# Antibody Fv design against a bacterial KaiB domain-containing protein

Target, a KaiB domain-containing protein: MFQLRLYVAGQTQRSRDAMRDLSALLEATMAGRYSLVIVDVLKEPEQAREYDVFATPTLVKSNPPPVRKVVGNFRDPERVLAGLGMRP

Starting Fv, numbered sequentially along each chain: VH: QVQLVESGGGVVQPGRSLRLSCAASGFTLSDYSVHWVRQAPGKGLEWVALIGFAFDLKYYADSVKGRFTISRDNSKNTVYLQVNTLRAEDTALYYCARDNNKYRITSRRYFEYWGQGTLVTVSS VL: QSVLTQPPSVSAAPGQMVTISCSGSSSKVRLGGASWYQHLPGTAPKLLIYDSNKRPSGIPDRFSGSKSGTSVTLGITGLQTGDEADYYCGTKVPGSIGYVFGGGTKLTVL

Predicted starting complex, target first:
Amino acid sequence: MFQLRLYVAGQTQRSRDAMRDLSALLEATMAGRYSLVIVDVLKEPEQAREYDVFATPTLVKSNPPPVRKVVGNFRDPERVLAGLGMRP
Amino acid sequence: QVQLVESGGGVVQPGRSLRLSCAASGFTLSDYSVHWVRQAPGKGLEWVALIGFAFDLKYYADSVKGRFTISRDNSKNTVYLQVNTLRAEDTALYYCARDNNKYRITSRRYFEYWGQGTLVTVSS
Amino acid sequence: QSVLTQPPSVSAAPGQMVTISCSGSSSKVRLGGASWYQHLPGTAPKLLIYDSNKRPSGIPDRFSGSKSGTSVTLGITGLQTGDEADYYCGTKVPGSIGYVFGGGTKLTVL
């Protein structure tokens, strides 16, 4: 079970695009095997400190170890998977 | 205790519109996705639409795309389904149901909490 | 195209056992898990089984779920006349965030 956290800042088009692109990626590559928590750092800024998140959107894979982060956007599945330490 | 109560159903002519409401209590609506599911007379359950807990992301069954609009007012803890351009095939008992996932998306989705439904009848 | 296929009806006598199958056209039920709902006339659907084989609190253990390949199965033992209902499987569709129900199975207790 992959444990993932998506950090965003507010209800912006960038946040919606990140969520859409990430959802498509997770369903294509990790169907049945993931849990994704959404953290809005404007509402819960303390949660960003746990993984040293300084930019949004940021995707964190907290499980399985090691912890990995992908920053920016999630339009390119190969870039995201490589950044999470997961090769096709 | 978690409760969902639908309202806004009625008898309408084809081509008309209704707004269905789903009033939630016992939980914070903005923490969960909410779904609409309908059952036409003599038919099975049909998933209709959802509104996501985050960013009001919306998804519709193909049978209602372009005609139905789901929305949410968190200050009233209520979800709405605007049902436009109604057809005879839209005659159904409409349920709202709460997604199992609190402030998360998983590949495992199920509905433990449902309303009792509101009836929409489209007749000429 | 059918995504989830159920038999239209099953029947058995009180005290007996039935199984109700739910088959996907792909590996969706293997990957995402499935749920079972009981729907009695005049009431809201009731969750019996989630995640293929787990029971919510308050559901008696004579209701069980299992998974094999692209299929899931609801088992009901010790049938009672009150079990006469429609039964639906449901799952999140892989590659989509929507949901789908099977066509439903009418259980008649003879």

All structures and binding effects here were predicted by computation, not measured in a laboratory.

## Round 1: heavy 108

The first mutation was R to Y at heavy position 108, in CDR-H3, where arginine only grazed target M1. Predicted affinity was essentially unchanged, and the starting design remained the incumbent. Tyrosine found no stable contact, suggesting a peripheral position.

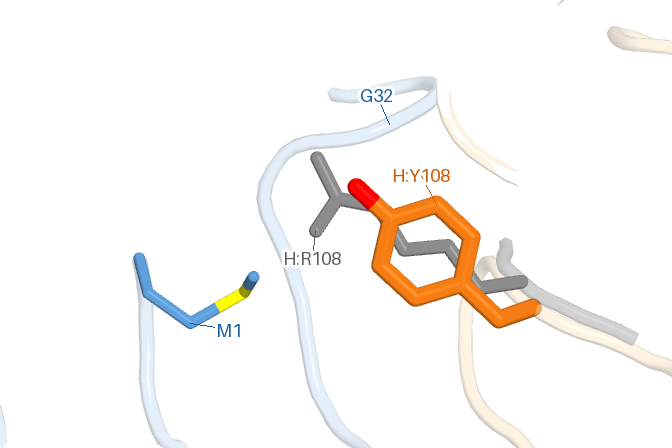
Heavy R108Y near target M1 and G32, with the old side chain gray, the new one orange and target residues blue. Only one of the repeated predictions is pictured each time, with dashes for its possible hydrogen bonds; a bond that most other predictions lack is treated as absent in the text.

## Round 2: heavy 106

In CDR-H3, heavy T106 rested against target S35. Changing T to I at position 106 underperformed in silico and was dropped. The variant could not be placed reliably, so contacts offered no explanation.

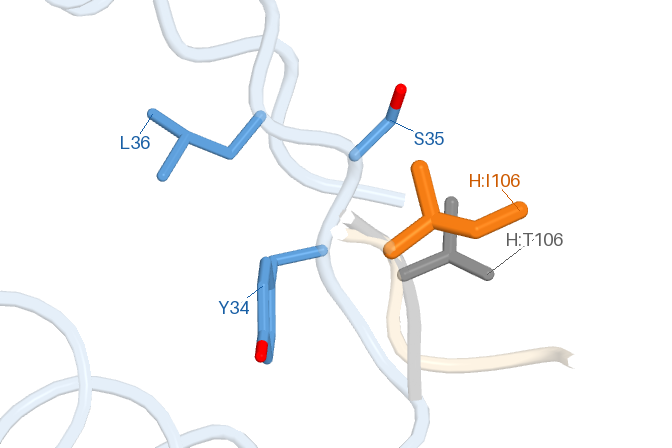
Heavy T106I with target Y34, S35 and L36.

## Round 3: heavy 57

The mutation L to P at heavy position 57 replaced a CDR-H2 leucine lying against target M19. It was computed to be neutral and was not kept. Proline made no lasting contact, while heavy A54 took over from heavy F55 against target I38, a rearrangement that may have offset the loss.

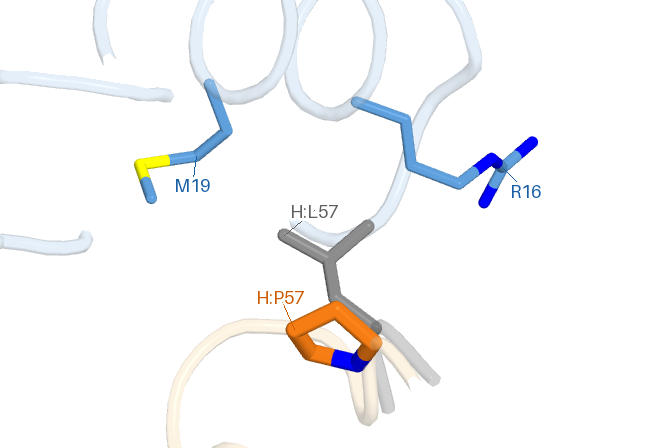
Heavy L57P with target R16 and M19.

## Round 4: light 31

Light L31, in CDR-L1, brushed target G32. With L to M at position 31, predicted affinity held level and the incumbent stayed. Methionine settled on no target residue, and light G95 lost its backbone hydrogen bond to target E27 at no evident cost.

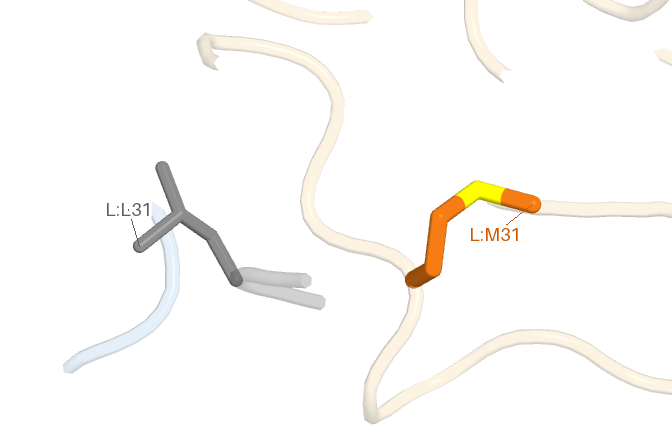
Light L31M, with the old binder overlaid on the new pose and no target residue close enough to draw.

## Round 5: heavy 107

Heavy S107, in CDR-H3, touched target G32 and hydrogen-bonded to its backbone. The change from S to P at position 107 gave much higher predicted affinity and became the incumbent.

Proline gave up the hydrogen bond but nestled against target M1, G32 and Y34. Heavy I105 gained packing with target Y34 and L36, and heavy L57 reached target R20. The ring probably supplied nonpolar surface while stiffening the loop in a shape suited to the target's strand.

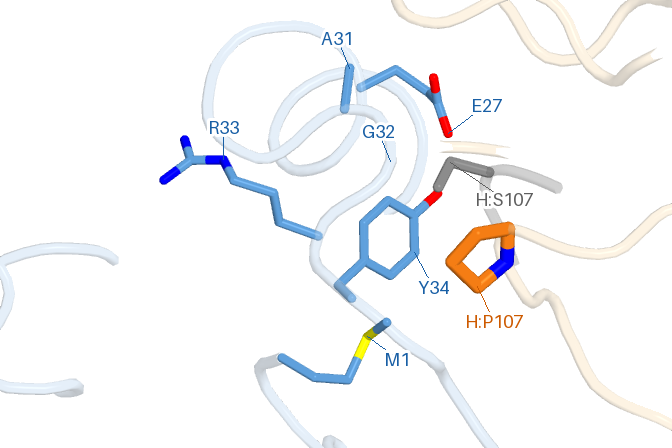
Heavy S107P with target M1, E27, A31, G32, R33 and Y34.

## Round 6: heavy 55

The mutation F to Y at heavy position 55 altered a CDR-H2 ring surrounded by target V8, Q11, S15, R16, M19 and I38. It was computed to be unfavorable and was discarded.

Tyrosine kept those neighbors and hydrogen-bonded to target D40. However, heavy I105 lost target L36, heavy P107 lost Y34, and light L31 lost G32. Accommodating the hydroxyl may have shifted the binder, costing more than the new bond returned.

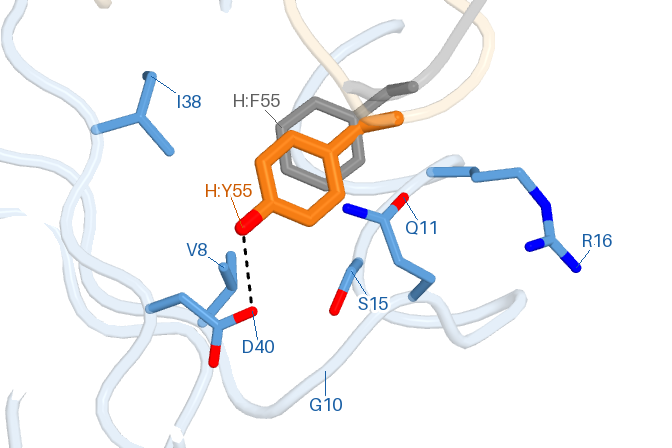
Heavy F55Y with target V8, G10, Q11, S15, R16, I38 and D40.

## Round 7: heavy 55 and 57

This round combined F to L at heavy position 55, in the same pocket, with L to Y at heavy position 57, which touched target M19 and R20. The pair underperformed the incumbent in silico and was set aside.

Heavy L55 no longer reached target Q11 or R16, heavy Y57 traded R20 for I38, and several CDR-H3 contacts disappeared. A less well filled pocket was a plausible cause, though neither mutation was tested alone.

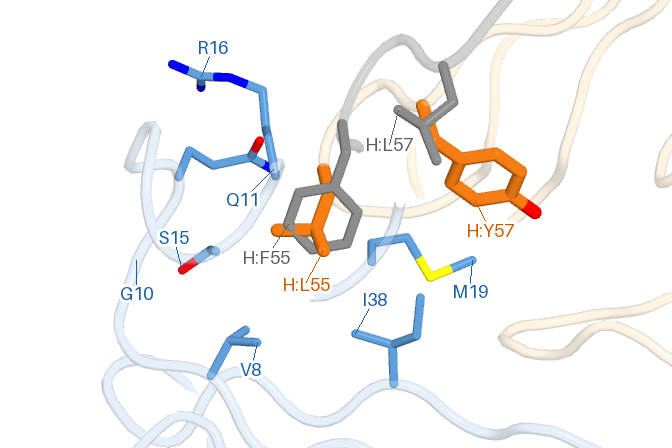
Heavy F55L and L57Y with target V8, G10, Q11, S15, R16, M19 and I38.

## Round 8: light 94

In CDR-L3, light P94 skimmed target E27 and A31. Predicted affinity was higher with P to Y at position 94, making this the incumbent. Tyrosine lay against target G32, which light L31 ceased to touch. Glycine leaves its backbone exposed, and the broad ring probably covered it well.

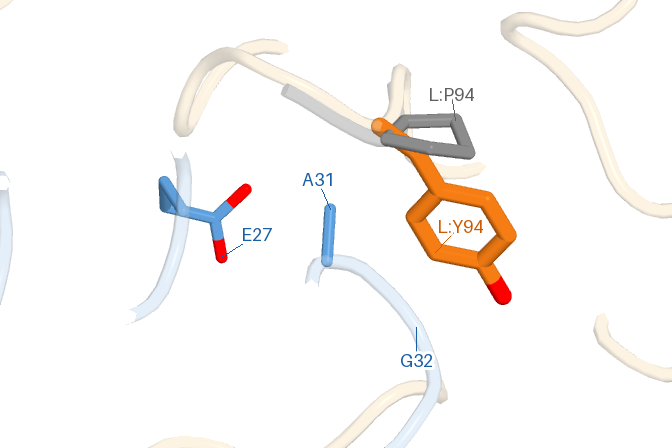
Light P94Y with target E27, A31 and G32.

## Round 9: heavy 55 and 106

The pocket mutation F to Y at heavy position 55 was paired with T to R at heavy position 106, then only loosely touching target Y34 and S35. The combination was computed to be strongly unfavorable and was rejected.

Tyrosine again bonded to target D40, while arginine remained marginal. Heavy Y59 gained a hydrogen bond to target S23, but heavy Y103 lost its backbone bond to I38 and heavy F53 lost M19. Added polar contacts apparently did not compensate for weaker strand pairing and packing.

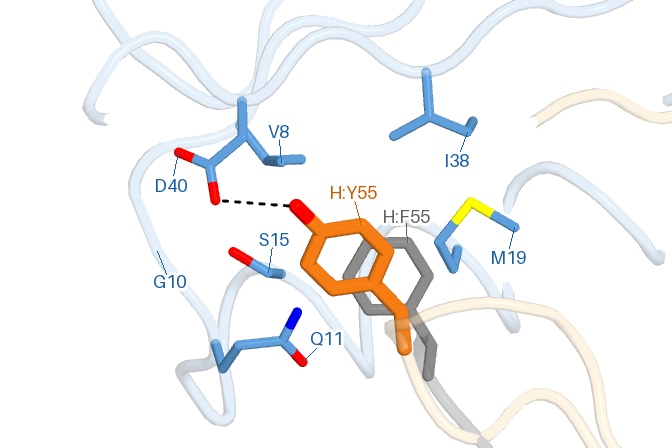
Heavy F55Y with target V8, G10, Q11, S15, M19, I38 and D40.

## Round 10: heavy 104 and light 96

Two mutations came together: R to P at heavy position 104, which leaned on target V37, and S to P at light position 96, which grazed target E27. Predicted affinity was far lower, so neither was retained. No dependable pose emerged. Either proline could have distorted its loop, particularly at heavy 104, between residues that paired with the target's backbone.

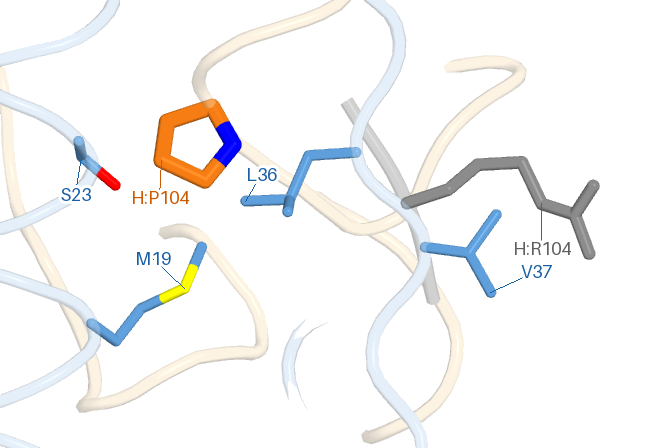
Heavy R104P overlaid on the earlier design's pose, with target M19, S23, L36 and V37.

## Round 11: heavy 55

The mutation F to A at heavy position 55 removed the ring contacting target Q11, S15, R16, M19 and I38. The variant underperformed heavily in silico and was dropped. Alanine reached only R16 and M19, and heavy I105 lost M19. The emptied pocket pointed to phenylalanine as an anchor.

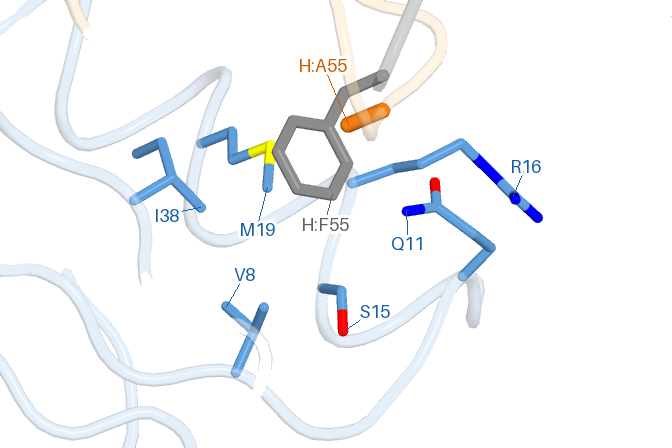
Heavy F55A with target V8, Q11, S15, R16, M19 and I38.

## Round 12: heavy 57 and light 95

Here L to F at heavy position 57, beside target M19 and R20, accompanied G to L at light position 95, whose backbone bonded to target E27. Predicted affinity was much lower, and the incumbent stood. The binding geometry was too uncertain to interpret, although either larger side chain might have crowded the interface.

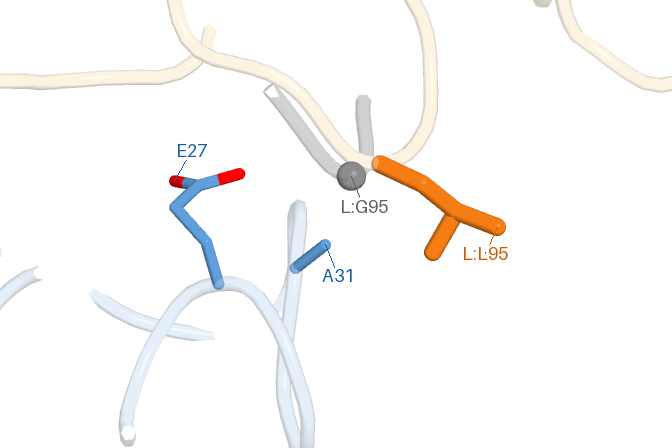
Light G95L overlaid on the earlier design's pose, with target E27 and A31.

## Round 13: heavy 103 and light 94

Heavy Y103 touched target I38 and paired with its backbone, while light Y94 covered target G32. Together, Y to L at heavy position 103 and Y to F at light position 94 were computed to be unfavorable and were not kept.

Light F94 touched both A31 and G32, but heavy L103 lost the backbone bond and only skimmed the strand. Heavy F53 and I105 also lost target M19, although heavy A54 gained it. The heavy mutation seemed the likelier cause, but was not isolated.

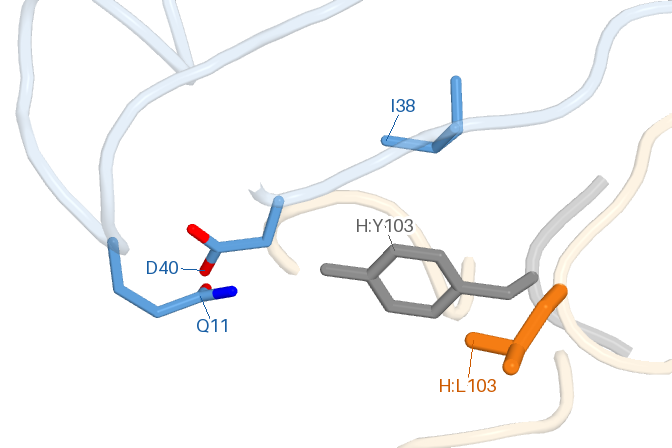
Heavy Y103L with target Q11, I38 and D40.

## Round 14: heavy 57

The mutation L to D at heavy position 57 put a charge where leucine had met target M19 and R20. Predicted affinity came out far lower, and leucine stayed. Aspartate made no persistent contact, even with R20. Since proline had earlier lost contact harmlessly, the penalty may have come from placing a carboxylate beside nonpolar M19.

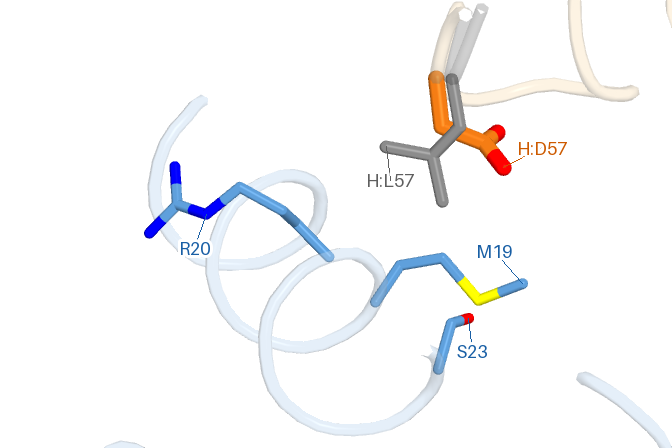
Heavy L57D with target M19, R20 and S23.

## Round 15: heavy 54 and light 97

This round joined A to M at heavy position 54, which grazed target Q11, with I to L at light position 97, which lay against target E27. The pair outperformed the incumbent in silico and replaced it.

Heavy M54 packed against target I38 as heavy Y103 gave up that packing, and light L97 stayed against E27. Light R30 gained a hydrogen bond to the backbone of target A31, which light Y94 also reached. Better nonpolar coverage may have helped, but the credit could not be divided between the mutations.

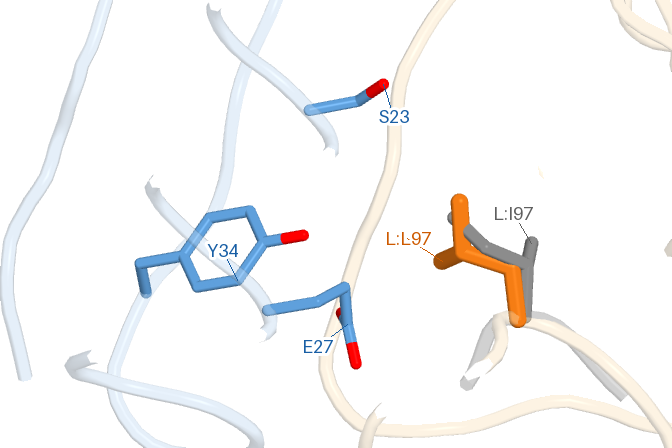
Light I97L with target S23, E27 and Y34.

## Round 16: heavy 107

Heavy P107 sat against target M1, G32 and Y34. The change from P to L at position 107 was computed to be highly unfavorable and was rejected. Leucine kept M1 and G32 but missed Y34, and light R30 lost its bond to A31. Proline's shape and rigidity apparently mattered more than hydrophobicity alone.

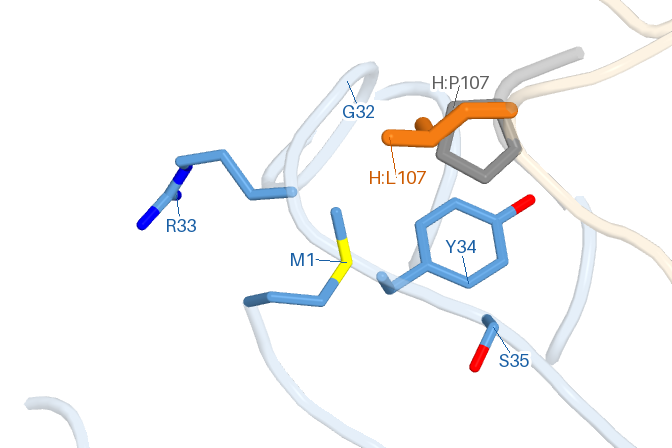
Heavy P107L with target M1, G32, R33, Y34 and S35.

## Round 17: heavy 104

The mutation R to F at heavy position 104 replaced the arginine resting on target V37. It underperformed by a wide margin in silico and was discarded. Phenylalanine still touched V37, but heavy F53 lost target M19, heavy P107 lost Y34, and light R30 lost A31. The ring may have unsettled the wider fit, though the local contact did not explain how.

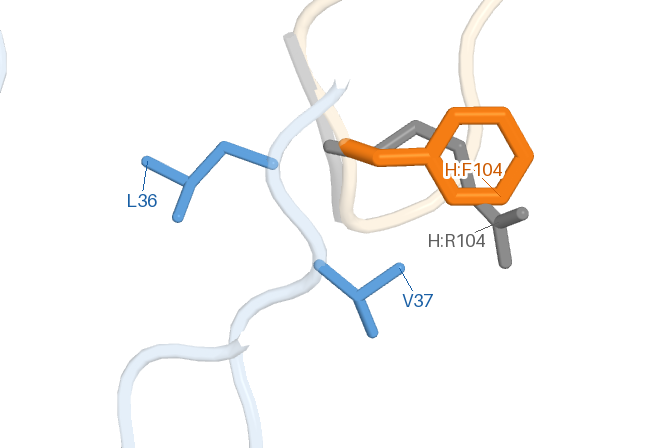
Heavy R104F with target L36 and V37.

## The resulting design and the target's preferences

The best design came from round 15 and carried heavy A54M and S107P with light P94Y and I97L. Its predicted affinity was much higher than the starting design's, and its interface was modelled with confidence.

Final Fv: VH: QVQLVESGGGVVQPGRSLRLSCAASGFTLSDYSVHWVRQAPGKGLEWVALIGFMFDLKYYADSVKGRFTISRDNSKNTVYLQVNTLRAEDTALYYCARDNNKYRITPRRYFEYWGQGTLVTVSS VL: QSVLTQPPSVSAAPGQMVTISCSGSSSKVRLGGASWYQHLPGTAPKLLIYDSNKRPSGIPDRFSGSKSGTSVTLGITGLQTGDEADYYCGTKVYGSLGYVFGGGTKLTVL

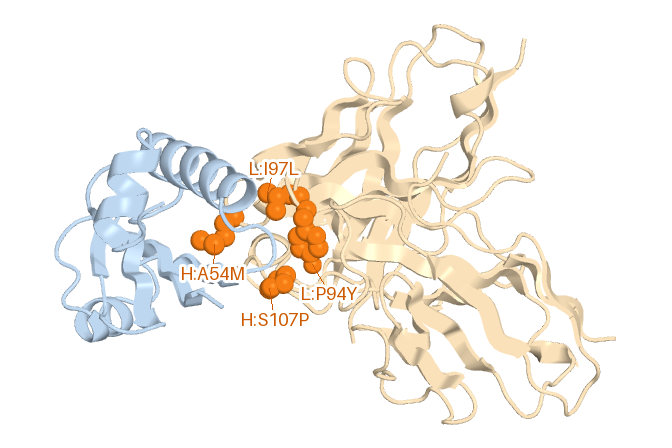
The final complex, with the target pale blue, the binder pale orange and side chains differing from the start as orange spheres.

The predictions favored nonpolar coverage of target M19 and I38 by CDR-H2, with heavy F55 filling the pocket, flanked by F53, M54 and L57. Along the target's strand, they favored backbone pairing of heavy Y103 with I38 and heavy I105 with L36, arginine at heavy 104 over V37, and proline at heavy 107 against M1, G32 and Y34. On the light chain, they favored an aromatic ring at 94 over target A31 and G32. Light K92 held a salt bridge to target E27, supported by G95 and L97, though lysine was never varied.

The predictions argued against shrinking heavy F55 or adding a hydroxyl to it, and against aspartate at heavy 57, phenylalanine at 104, isoleucine at 106 and leucine at 107. An extra hydrogen bond was not favored when it came at the expense of packing or strand pairing.